# Designing an antibody Fv against a Clostridium perfringens DUF2442 protein

The site on this DUF2442 domain-containing protein from Clostridium perfringens mixes acidic side chains with small polar groups and exposed hydrophobic residues. A binder has to pay for stripping water from those charges while fitting the nonpolar surface between them.

Target sequence: MSHIFLGVAPLDGYLLKFYLNSGGFALLDMKPFLEQGDFIILKDLKLFKTVKLDELQGIEWDSVNLSLSRDTIIANMY

Starting Fv: VH: QVQLQQSGAELMKPGASVKISCKSTGYTFTGYSMEWIKQRPGHGLEWIGEIYPGDGSTNYNEKFKGKATFTADTSSNTAYMQLSSLTFEDSAVYYCARGGRRYSDKPILYWGQGTSVTVSS VL: DIVMTQSPSSLSASLGGRVTITCKASQDISDKLGWYQHRPGKGPRLLIHYASILAPGIPSRFSGGGSGRDYSFNISNLEPEDIATYYCLQWYSRRTFGGGTKLEIK

Backbone model:
């Protein structure tokens, strides 16, 4: 809600680390998503690690036409 | 740079059909939906629906079913909207806009410049 | 369909001033609401998304707030370039626009 994502970094174990404007961070476990539909392709670590922020506070893997919206990230991050 | 370039203005008679184009550059055309929006003077903006060029699937606002038909040509990165059986109520500016990716709803960031359709006797 | 009720339909304000525009949704839309600027002859421009987040390249004199069904949008330090029609848009379920607010500056 008030969180602004400044960056995203892939970590071991299919985790994503989000850097917050507050100076802290949040984590997203991608494993549940990697069992669903087109997201299975991200089990390939080379592809998984290409993640970046998009223009609308979501994330994308542009080379494989995948993204998660900000609201999905917020709802699932800890 | 993402750019959506729409076809030019159309002067049409009632009962005719018109086809509006929206050519995309600067992104993967099949990776996003293409949306269509109507702006009639004095009536604001209305969402007509969307097409996902990657698989051709469509989603129409019920108000526009039978009026609007979406297609896409992935070889030219161009989306189309056809309006059939034109009436004076179809006189409007029509926008294309880049939507979300499959499984990821997004607000609209990129819009075409608009195409004016005028229906008169 | 989710109905978006936008108020007011028109506004007149002075350069350097401040205006407030509101949208009320017919149901909770979980902050899936954007504010757009529409100038004649151009496509709409996204100013605010997720109710309160500035879109890329948008100056901070534009702001938004609210939650649930009740949302507000503010422009401070009005400039001549702000002459436009402003719309809210929800994307919780499909897309519905507010009726628009025409802003004039004197």

Numbering runs sequentially along each chain and follows no antibody scheme. All structures and outcomes here are computed, and none reflects a measured affinity. Each variant is built on the best design so far and compared with it.

## 1. Heavy-chain 31 and 101

Heavy-chain p.Gly31Tyr/p.Arg101Asn is predicted to impair binding severely and is set aside. Heavy-chain Arg101, in CDR-H3, forms salt bridges with target Glu60 and Asp62 and lies along target Asn65, Leu66 and Ser67. Heavy-chain Gly31, in CDR-H1, only grazes Asn65.

The variant has no reliable pose, so its contacts are unknown. Asparagine is too short and neutral to stand in for the arginine, and tyrosine may crowd the glycine's place, but the two effects cannot be separated.

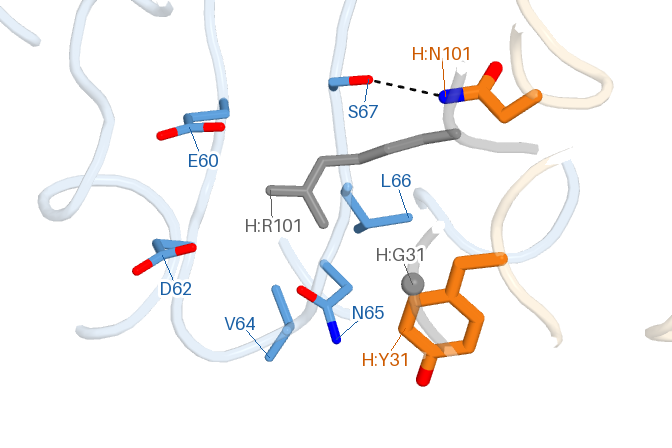
Heavy-chain p.Gly31Tyr/p.Arg101Asn, with old side chains in gray, new ones in orange and target Glu60, Asp62 and Val64 to Ser67 in blue. These views use one predicted model apiece and draw its polar contacts as dashes; the text follows the consensus of the predictions, so the two can differ.

## 2. Heavy-chain 102 and 105, light-chain 31

Heavy-chain p.Arg102Lys/p.Asp105Asn with light-chain p.Asp31Pro is predicted to improve binding, and all three substitutions carry forward. Heavy-chain position 102 loses a faint contact with target Asp38, position 105 still skims target Ser69, and light-chain position 31 has no steady partner before or after. Elsewhere, light-chain Ser52 gains a hydrogen bond to target Ser2, while light-chain Ile53 leaves target Gln57.

These contacts explain little. Removing two negative charges may ease the approach to an acidic surface.

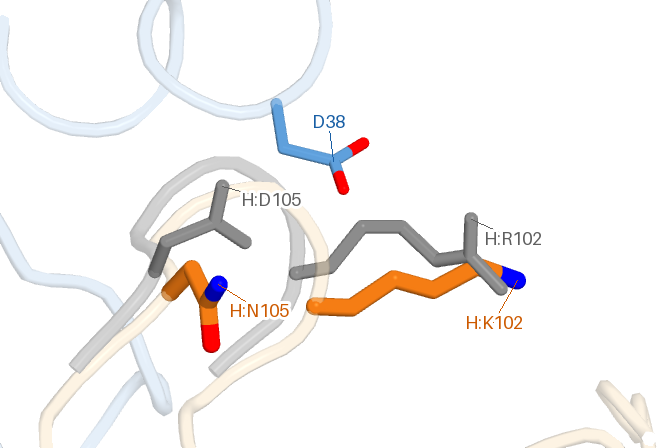
Heavy-chain p.Arg102Lys/p.Asp105Asn beside target Asp38.

## 3. Heavy-chain 31 and 57, light-chain 32

Combining heavy-chain p.Gly31Ser/p.Ser57Asp with light-chain p.Lys32Tyr is predicted to impair binding greatly, so none is kept. In CDR-L1, the lysine's salt bridge to target Asp71 becomes a neutral hydrogen bond from tyrosine. Heavy-chain Ser31 grazes target Asn65 as glycine does, and heavy-chain position 57 remains without a steady contact.

Heavy-chain Arg101 and Ser104 also stop packing against target Ser67, and Ser104 loses its bond to the target Ser69 backbone. Dropping a positive charge while adding a negative one probably suits this site poorly.

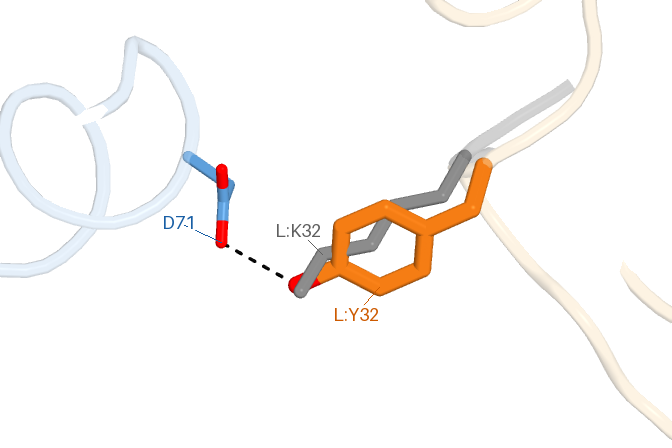
Light-chain p.Lys32Tyr beside target Asp71.

## 4. Heavy-chain 101 and 103, light-chain 49

Heavy-chain p.Arg101His/p.Tyr103Val plus light-chain p.His49Leu is predicted to impair binding and is not retained. Heavy-chain His101 still lies along target Asn65 to Ser67 and hydrogen-bonds to Ser67, but both salt bridges are gone, as expected of a shorter, mostly neutral side chain.

Heavy-chain Val103 rests on target Phe39, whereas the tyrosine only brushes Asp38 at this stage. Light-chain Leu49, a framework residue, keeps target Leu56 but loses Gln57, which light-chain Ile53 picks up. The new contacts seem not to repay the lost charge pairing.

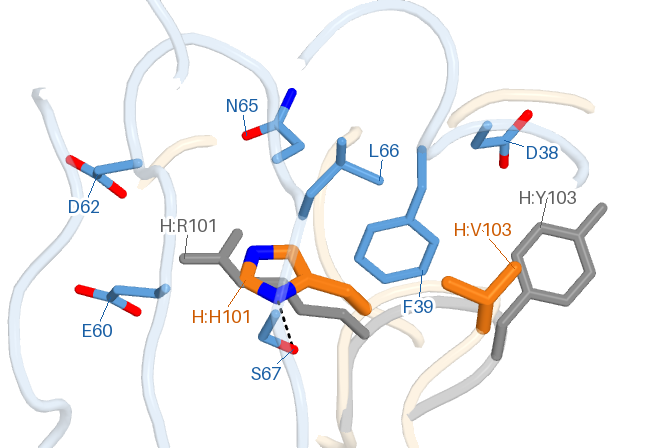
Heavy-chain p.Arg101His/p.Tyr103Val with target Asp38, Phe39, Glu60, Asp62 and Asn65 to Ser67.

## 5. Heavy-chain 101 and 109

With heavy-chain p.Arg101His/p.Leu109Ala, binding is predicted to be much impaired, and the pair is dropped. Heavy-chain His101 again makes no salt bridges and now touches only target Leu66. Heavy-chain Leu109, in CDR-H3, covers target Glu55 and Leu56, but alanine reaches only Leu56.

Heavy-chain Ser104 shifts from target Ser67 to Leu68, and heavy-chain Thr28 gains a hydrogen bond to target Asn65. Weakening two separate footholds may let the loop slip.

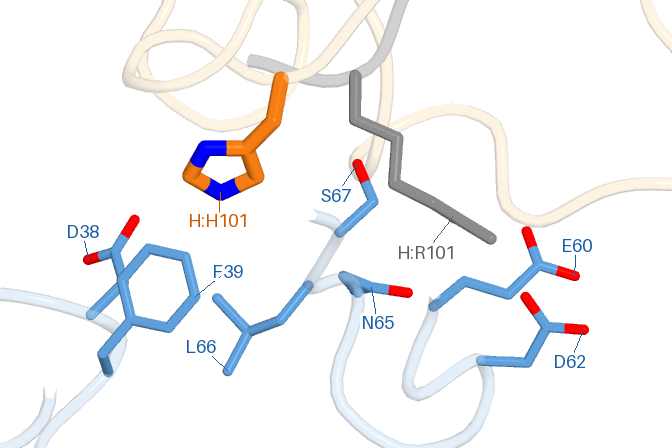
Heavy-chain p.Arg101His with target Asp38, Phe39, Glu60, Asp62 and Asn65 to Ser67.

## 6. Heavy-chain 31 and 106, light-chain 32

Heavy-chain p.Gly31Ser/p.Lys106Gly with light-chain p.Lys32Arg is predicted to impair binding, leaving the best design so far in place. Light-chain Arg32 preserves the salt bridge to target Asp71, and heavy-chain Ser31 still only skims target Asn65. Glycine at heavy-chain 106 gives up a salt bridge to target Asp54 and packing against Leu56.

Heavy-chain Ser104 also loses its hold on target Ser67 and Ser69. A more flexible CDR-H3 could be responsible, although Ser104 also loses contacts in variant 3, which shares the serine at heavy-chain 31.

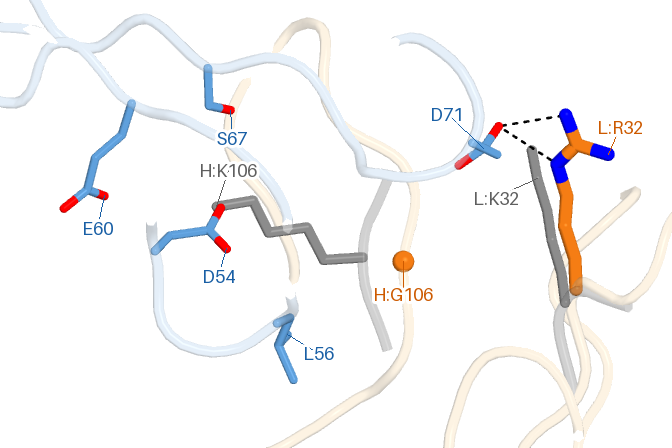
Heavy-chain p.Lys106Gly and light-chain p.Lys32Arg with target Asp54, Leu56, Glu60, Ser67 and Asp71.

## 7. Heavy-chain 101, 104 and 110

Heavy-chain p.Arg101Leu/p.Ser104Thr/p.Tyr110Ser is predicted to impair binding sharply and is discarded. The complex cannot be modelled with confidence.

All three CDR-H3 positions have polar partners in the parent. Leucine cannot replace the salt bridges of heavy-chain Arg101. Threonine adds a methyl group where heavy-chain Ser104 bonds to target Ser67 and the Ser69 backbone. Serine probably cannot reach target Glu55, which heavy-chain Tyr110 both covers and hydrogen-bonds. Any of these could contribute.

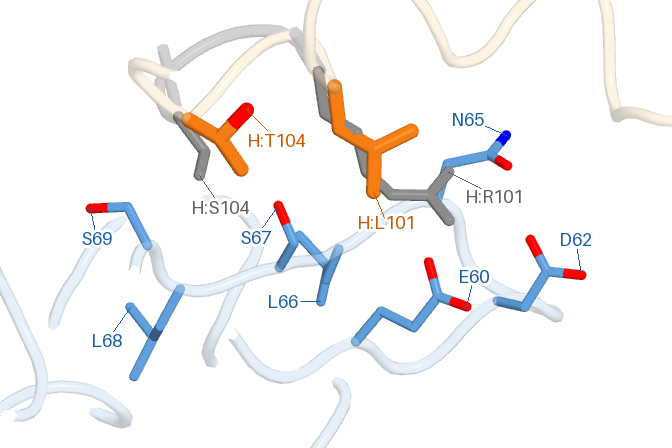
Heavy-chain p.Arg101Leu/p.Ser104Thr laid onto the earlier design's pose, with target Glu60, Asp62 and Asn65 to Ser69.

## 8. Heavy-chain 106, light-chain 50

Pairing heavy-chain p.Lys106Ser with light-chain p.Tyr50Arg is predicted to impair binding heavily, and neither is adopted here. No dependable pose emerges. Serine removes the charge that meets target Asp54.

Light-chain Tyr50, in CDR-L2, lies against target Arg70 and Asp71 and hydrogen-bonds to Asp71. An arginine could in principle pair with that aspartate, but it lacks the ring and may be repelled by Arg70.

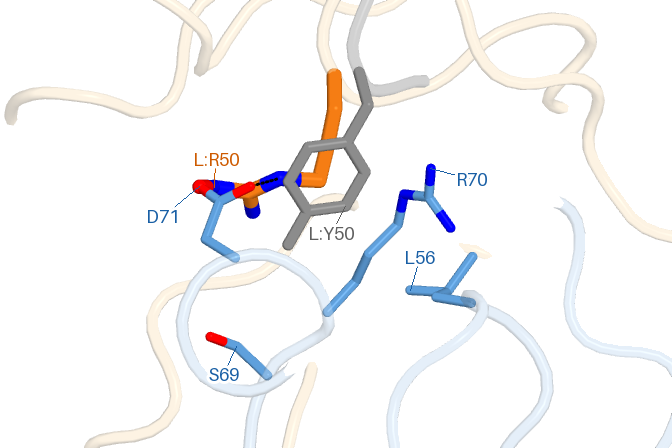
Light-chain p.Tyr50Arg with target Leu56 and Ser69 to Asp71.

## 9. Heavy-chain 28, light-chain 32

Heavy-chain p.Thr28Asn with light-chain p.Lys32Arg is predicted to improve binding and becomes the best design so far. In CDR-H1, threonine only brushes target Asp62 and Asn65, whereas asparagine hydrogen-bonds to Asn65. Its amide can both donate and accept, which suits this polar edge.

Light-chain Arg32 keeps the salt bridge to target Asp71, and light-chain Pro31 takes over the packing against that residue. The same arginine appears in variant 6, so it does not guarantee a gain.

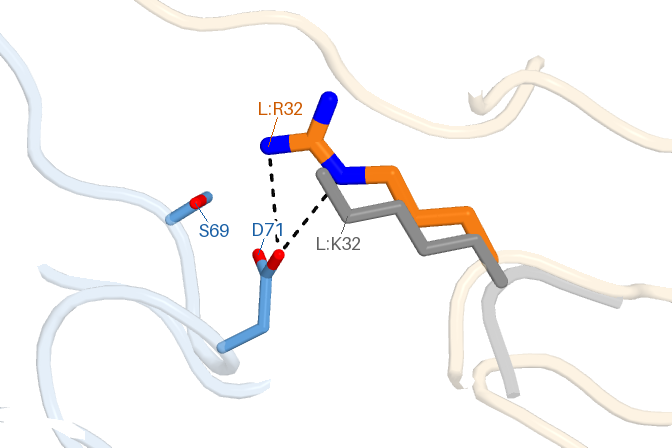
Light-chain p.Lys32Arg with target Ser69 and Asp71.

## 10. Heavy-chain 31, 104 and 109

A large impairment of binding is predicted for heavy-chain p.Gly31Tyr/p.Ser104Arg/p.Leu109Ile, which is rejected. Its pose is too uncertain to interpret.

Heavy-chain Ser104 sits close against target Ser67 and the Ser69 backbone, where arginine may not fit despite the acidic surroundings. Tyrosine again adds bulk near target Asn65, and isoleucine changes the branching of the side chain over target Glu55 and Leu56.

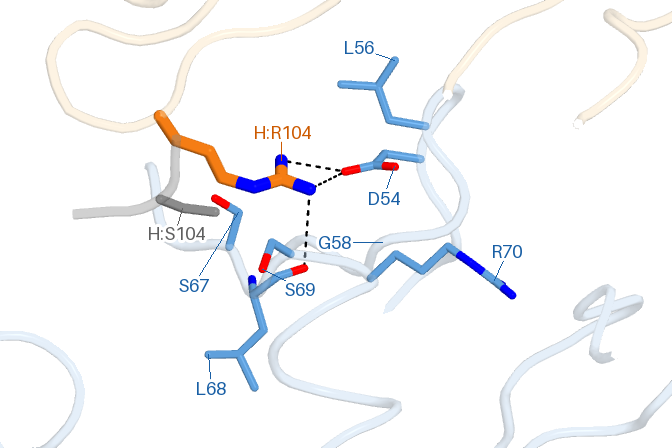
Heavy-chain p.Ser104Arg with target Asp54, Leu56, Gly58 and Ser67 to Arg70.

## 11. Heavy-chain 101 and 107, light-chain 32

Heavy-chain p.Arg101Phe/p.Pro107Ala plus light-chain p.Arg32Met is predicted to impair binding drastically and goes no further. There is no trustworthy pose. Two hydrophobic residues replace the arginines that pair with target Glu60, Asp62 and Asp71, plausibly leaving those acids uncompensated. Alanine also trims heavy-chain Pro107, which rests on target Leu56.

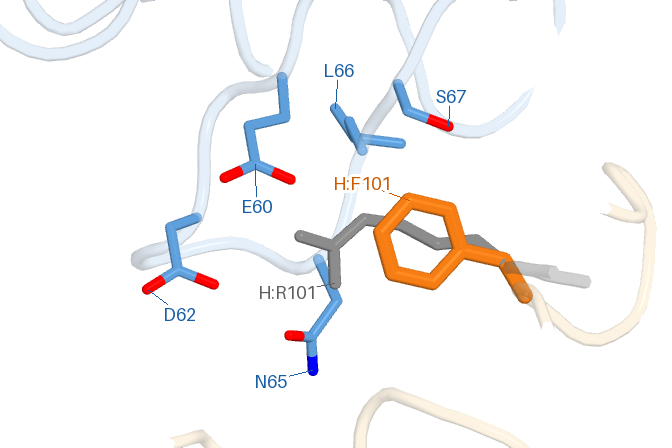
Heavy-chain p.Arg101Phe with target Glu60, Asp62 and Asn65 to Ser67.

## 12. Heavy-chain 55, 106 and 107

Heavy-chain p.Asp55Ser/p.Lys106Ser/p.Pro107Ala is predicted to improve binding, and all three are kept. The salt bridge from heavy-chain 106 to target Asp54 disappears, and both 106 and 107 retain only slight contact with target Leu56. Heavy-chain position 55, in CDR-H2, sheds a negative charge but has no steady contact either way.

The gains lie elsewhere in CDR-H3. Heavy-chain Lys102 forms a salt bridge with target Asp38, while heavy-chain Tyr103 bonds to the Asp38 backbone and packs against target Leu66. The loop may be settling into a better fit. Since Ser106 and Ala107 are tolerated here, suspicion in variants 8 and 11 shifts toward the accompanying substitutions.

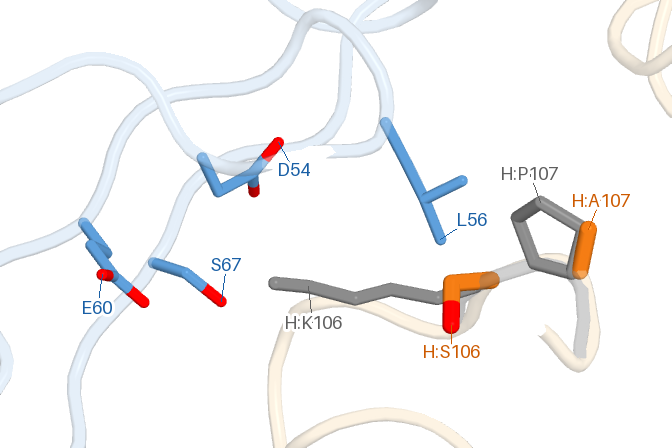
Heavy-chain p.Lys106Ser/p.Pro107Ala with target Asp54, Leu56, Glu60 and Ser67.

## 13. Heavy-chain 31 and 109, light-chain 50

Heavy-chain p.Gly31Glu/p.Leu109Asn with light-chain p.Tyr50Arg is predicted to impair binding markedly and is not taken up. As in variant 8, arginine replaces the tyrosine over target Arg70 and Asp71, and no convincing pose results. Glutamate also brings negative charge near target Asn65, and asparagine puts a polar group where leucine covers target Leu56. The blame may be shared.

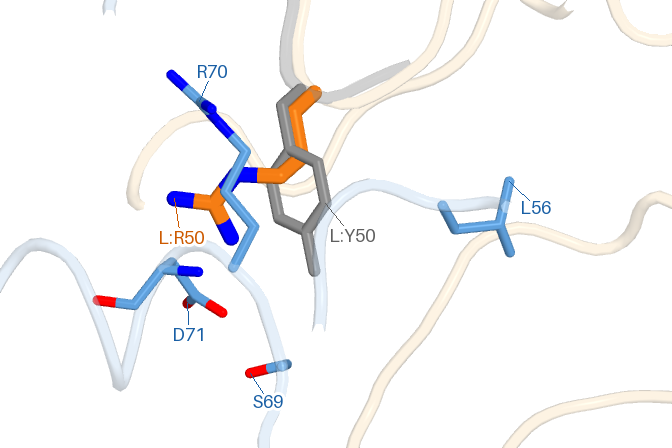
Light-chain p.Tyr50Arg laid onto the earlier design's pose, with target Leu56 and Ser69 to Asp71.

## 14. Heavy-chain 109, light-chain 52

For heavy-chain p.Leu109Val with light-chain p.Ser52Glu, binding is predicted to be strongly impaired, and both are dropped. Valine, like alanine, keeps target Leu56 but loses Glu55. Light-chain Glu52 packs against target Ser2, which the serine by now only grazes, but it adds negative charge.

Heavy-chain Asn28 loses the hydrogen bonds it makes to target Asp62 in the parent, and heavy-chain Tyr103 loses the target Asp38 backbone. New contacts from heavy-chain Ala107 to target Leu56 and light-chain Arg32 to target Ser69 apparently do not compensate.

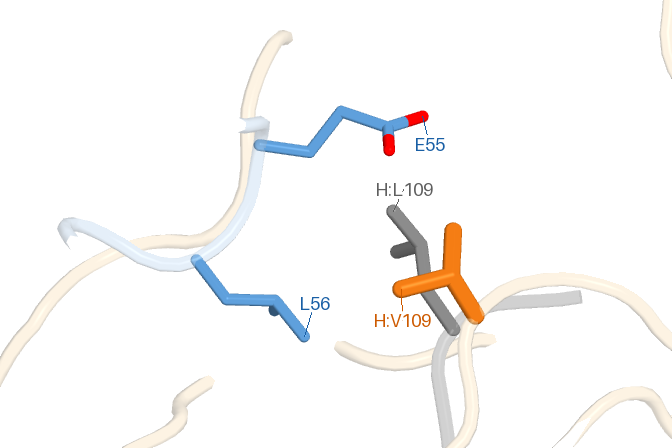
Heavy-chain p.Leu109Val with target Glu55 and Leu56.

## 15. Light-chain 31 and 32

Light-chain p.Pro31Asp/p.Arg32Lys, which restores the starting CDR-L1, is predicted to impair binding, so proline and arginine stay. Lysine still forms the salt bridge to target Asp71, but aspartate loses the proline's packing there and may be repelled by the like charge. Heavy-chain Tyr103 also loses its bond to the target Asp38 backbone. The comparison supports the two residues as a pair without dividing the credit.

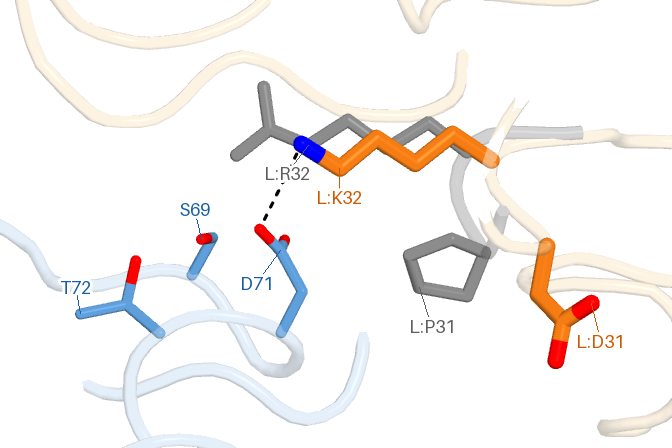
Light-chain p.Pro31Asp/p.Arg32Lys with target Ser69, Asp71 and Thr72.

## 16. Heavy-chain 101 and 107, light-chain 49

Heavy-chain p.Arg101Leu/p.Ala107Leu with light-chain p.His49Phe is predicted to impair binding severely and is set aside. It yields no reliable pose. Leucine cannot reproduce the salt bridges of heavy-chain Arg101 or its hydrogen bond to target Asn65. The other two substitutions add bulk around target Leu56, which heavy-chain Ala107 skims and light-chain His49 packs against along with Gln57, so crowding is also possible.

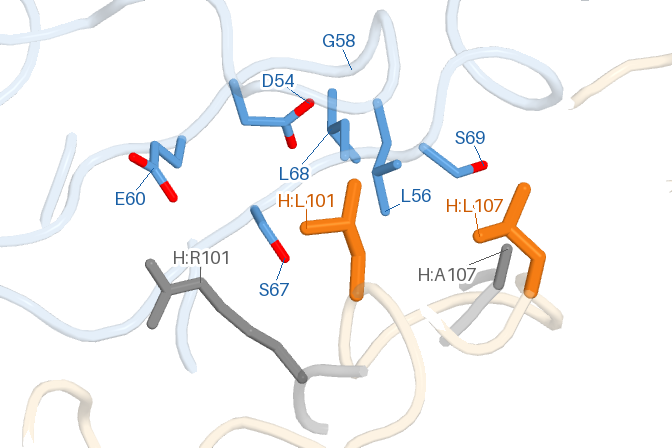
Heavy-chain p.Arg101Leu/p.Ala107Leu with target Asp54, Leu56, Gly58, Glu60 and Ser67 to Ser69.

## 17. Heavy-chain 28, light-chain 56

Heavy-chain p.Asn28Phe with light-chain p.Pro56Leu is predicted to impair binding greatly and is not kept. Phenylalanine merely rests on target Asp62, whereas asparagine hydrogen-bonds to its side chain, its backbone and target Asn65. In CDR-L2, leucine packs against target Glu55 as proline does.

Heavy-chain Tyr103 also loses its backbone bond at target Asp38 and its contact with Leu66. The lost hydrogen bonds are the likelier cause, though the light-chain substitution cannot be excluded.

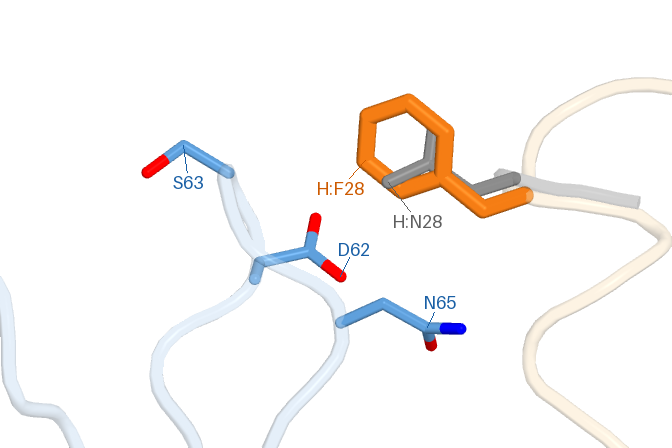
Heavy-chain p.Asn28Phe with target Asp62, Ser63 and Asn65.

## The resulting design

Variant 12 is the best overall, with a confidently modelled interface and much better predicted binding than the starting Fv. It carries heavy-chain p.Thr28Asn/p.Asp55Ser/p.Arg102Lys/p.Asp105Asn/p.Lys106Ser/p.Pro107Ala and light-chain p.Asp31Pro/p.Lys32Arg.

Final sequence: VH: QVQLQQSGAELMKPGASVKISCKSTGYNFTGYSMEWIKQRPGHGLEWIGEIYPGSGSTNYNEKFKGKATFTADTSSNTAYMQLSSLTFEDSAVYYCARGGRKYSNSAILYWGQGTSVTVSS VL: DIVMTQSPSSLSASLGGRVTITCKASQDISPRLGWYQHRPGKGPRLLIHYASILAPGIPSRFSGGGSGRDYSFNISNLEPEDIATYYCLQWYSRRTFGGGTKLEIK

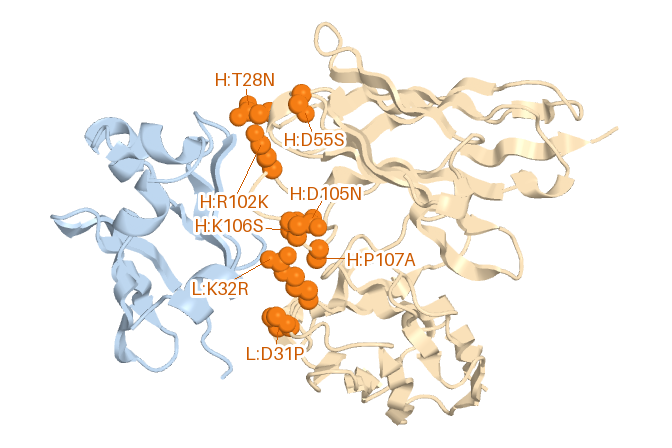
The final complex, with the target in pale blue, the binder in pale orange and side chains that differ from the start as orange spheres.

## What the target asks of a binder

The predictions favor positive charges at three places: heavy-chain Arg101 against target Glu60 and Asp62, heavy-chain Lys102 against target Asp38, and light-chain Arg32, beside Pro31, against target Asp71. The salt bridge to target Asp54 appears dispensable. Every variant replacing Arg101 fares worse, although none changes it alone.

They also favor compact hydrogen-bonding residues, with heavy-chain Asn28 at target Asp62 and Asn65 and heavy-chain Ser104 at target Ser67 and Ser69. Tyrosines combine packing with a hydrogen bond: heavy-chain 103 at target Asp38, Phe39 and Leu66, heavy-chain 110 at target Glu55, and light-chain 50 at target Arg70 and Asp71. Heavy-chain Leu109 and light-chain His49 cover target Leu56.

With the caution that every variant combines substitutions, the predictions argue against adding acidic residues, trading polar anchors for hydrophobic ones, enlarging heavy-chain Gly31 or Ser104, replacing heavy-chain Leu109, or putting arginine at light-chain 50.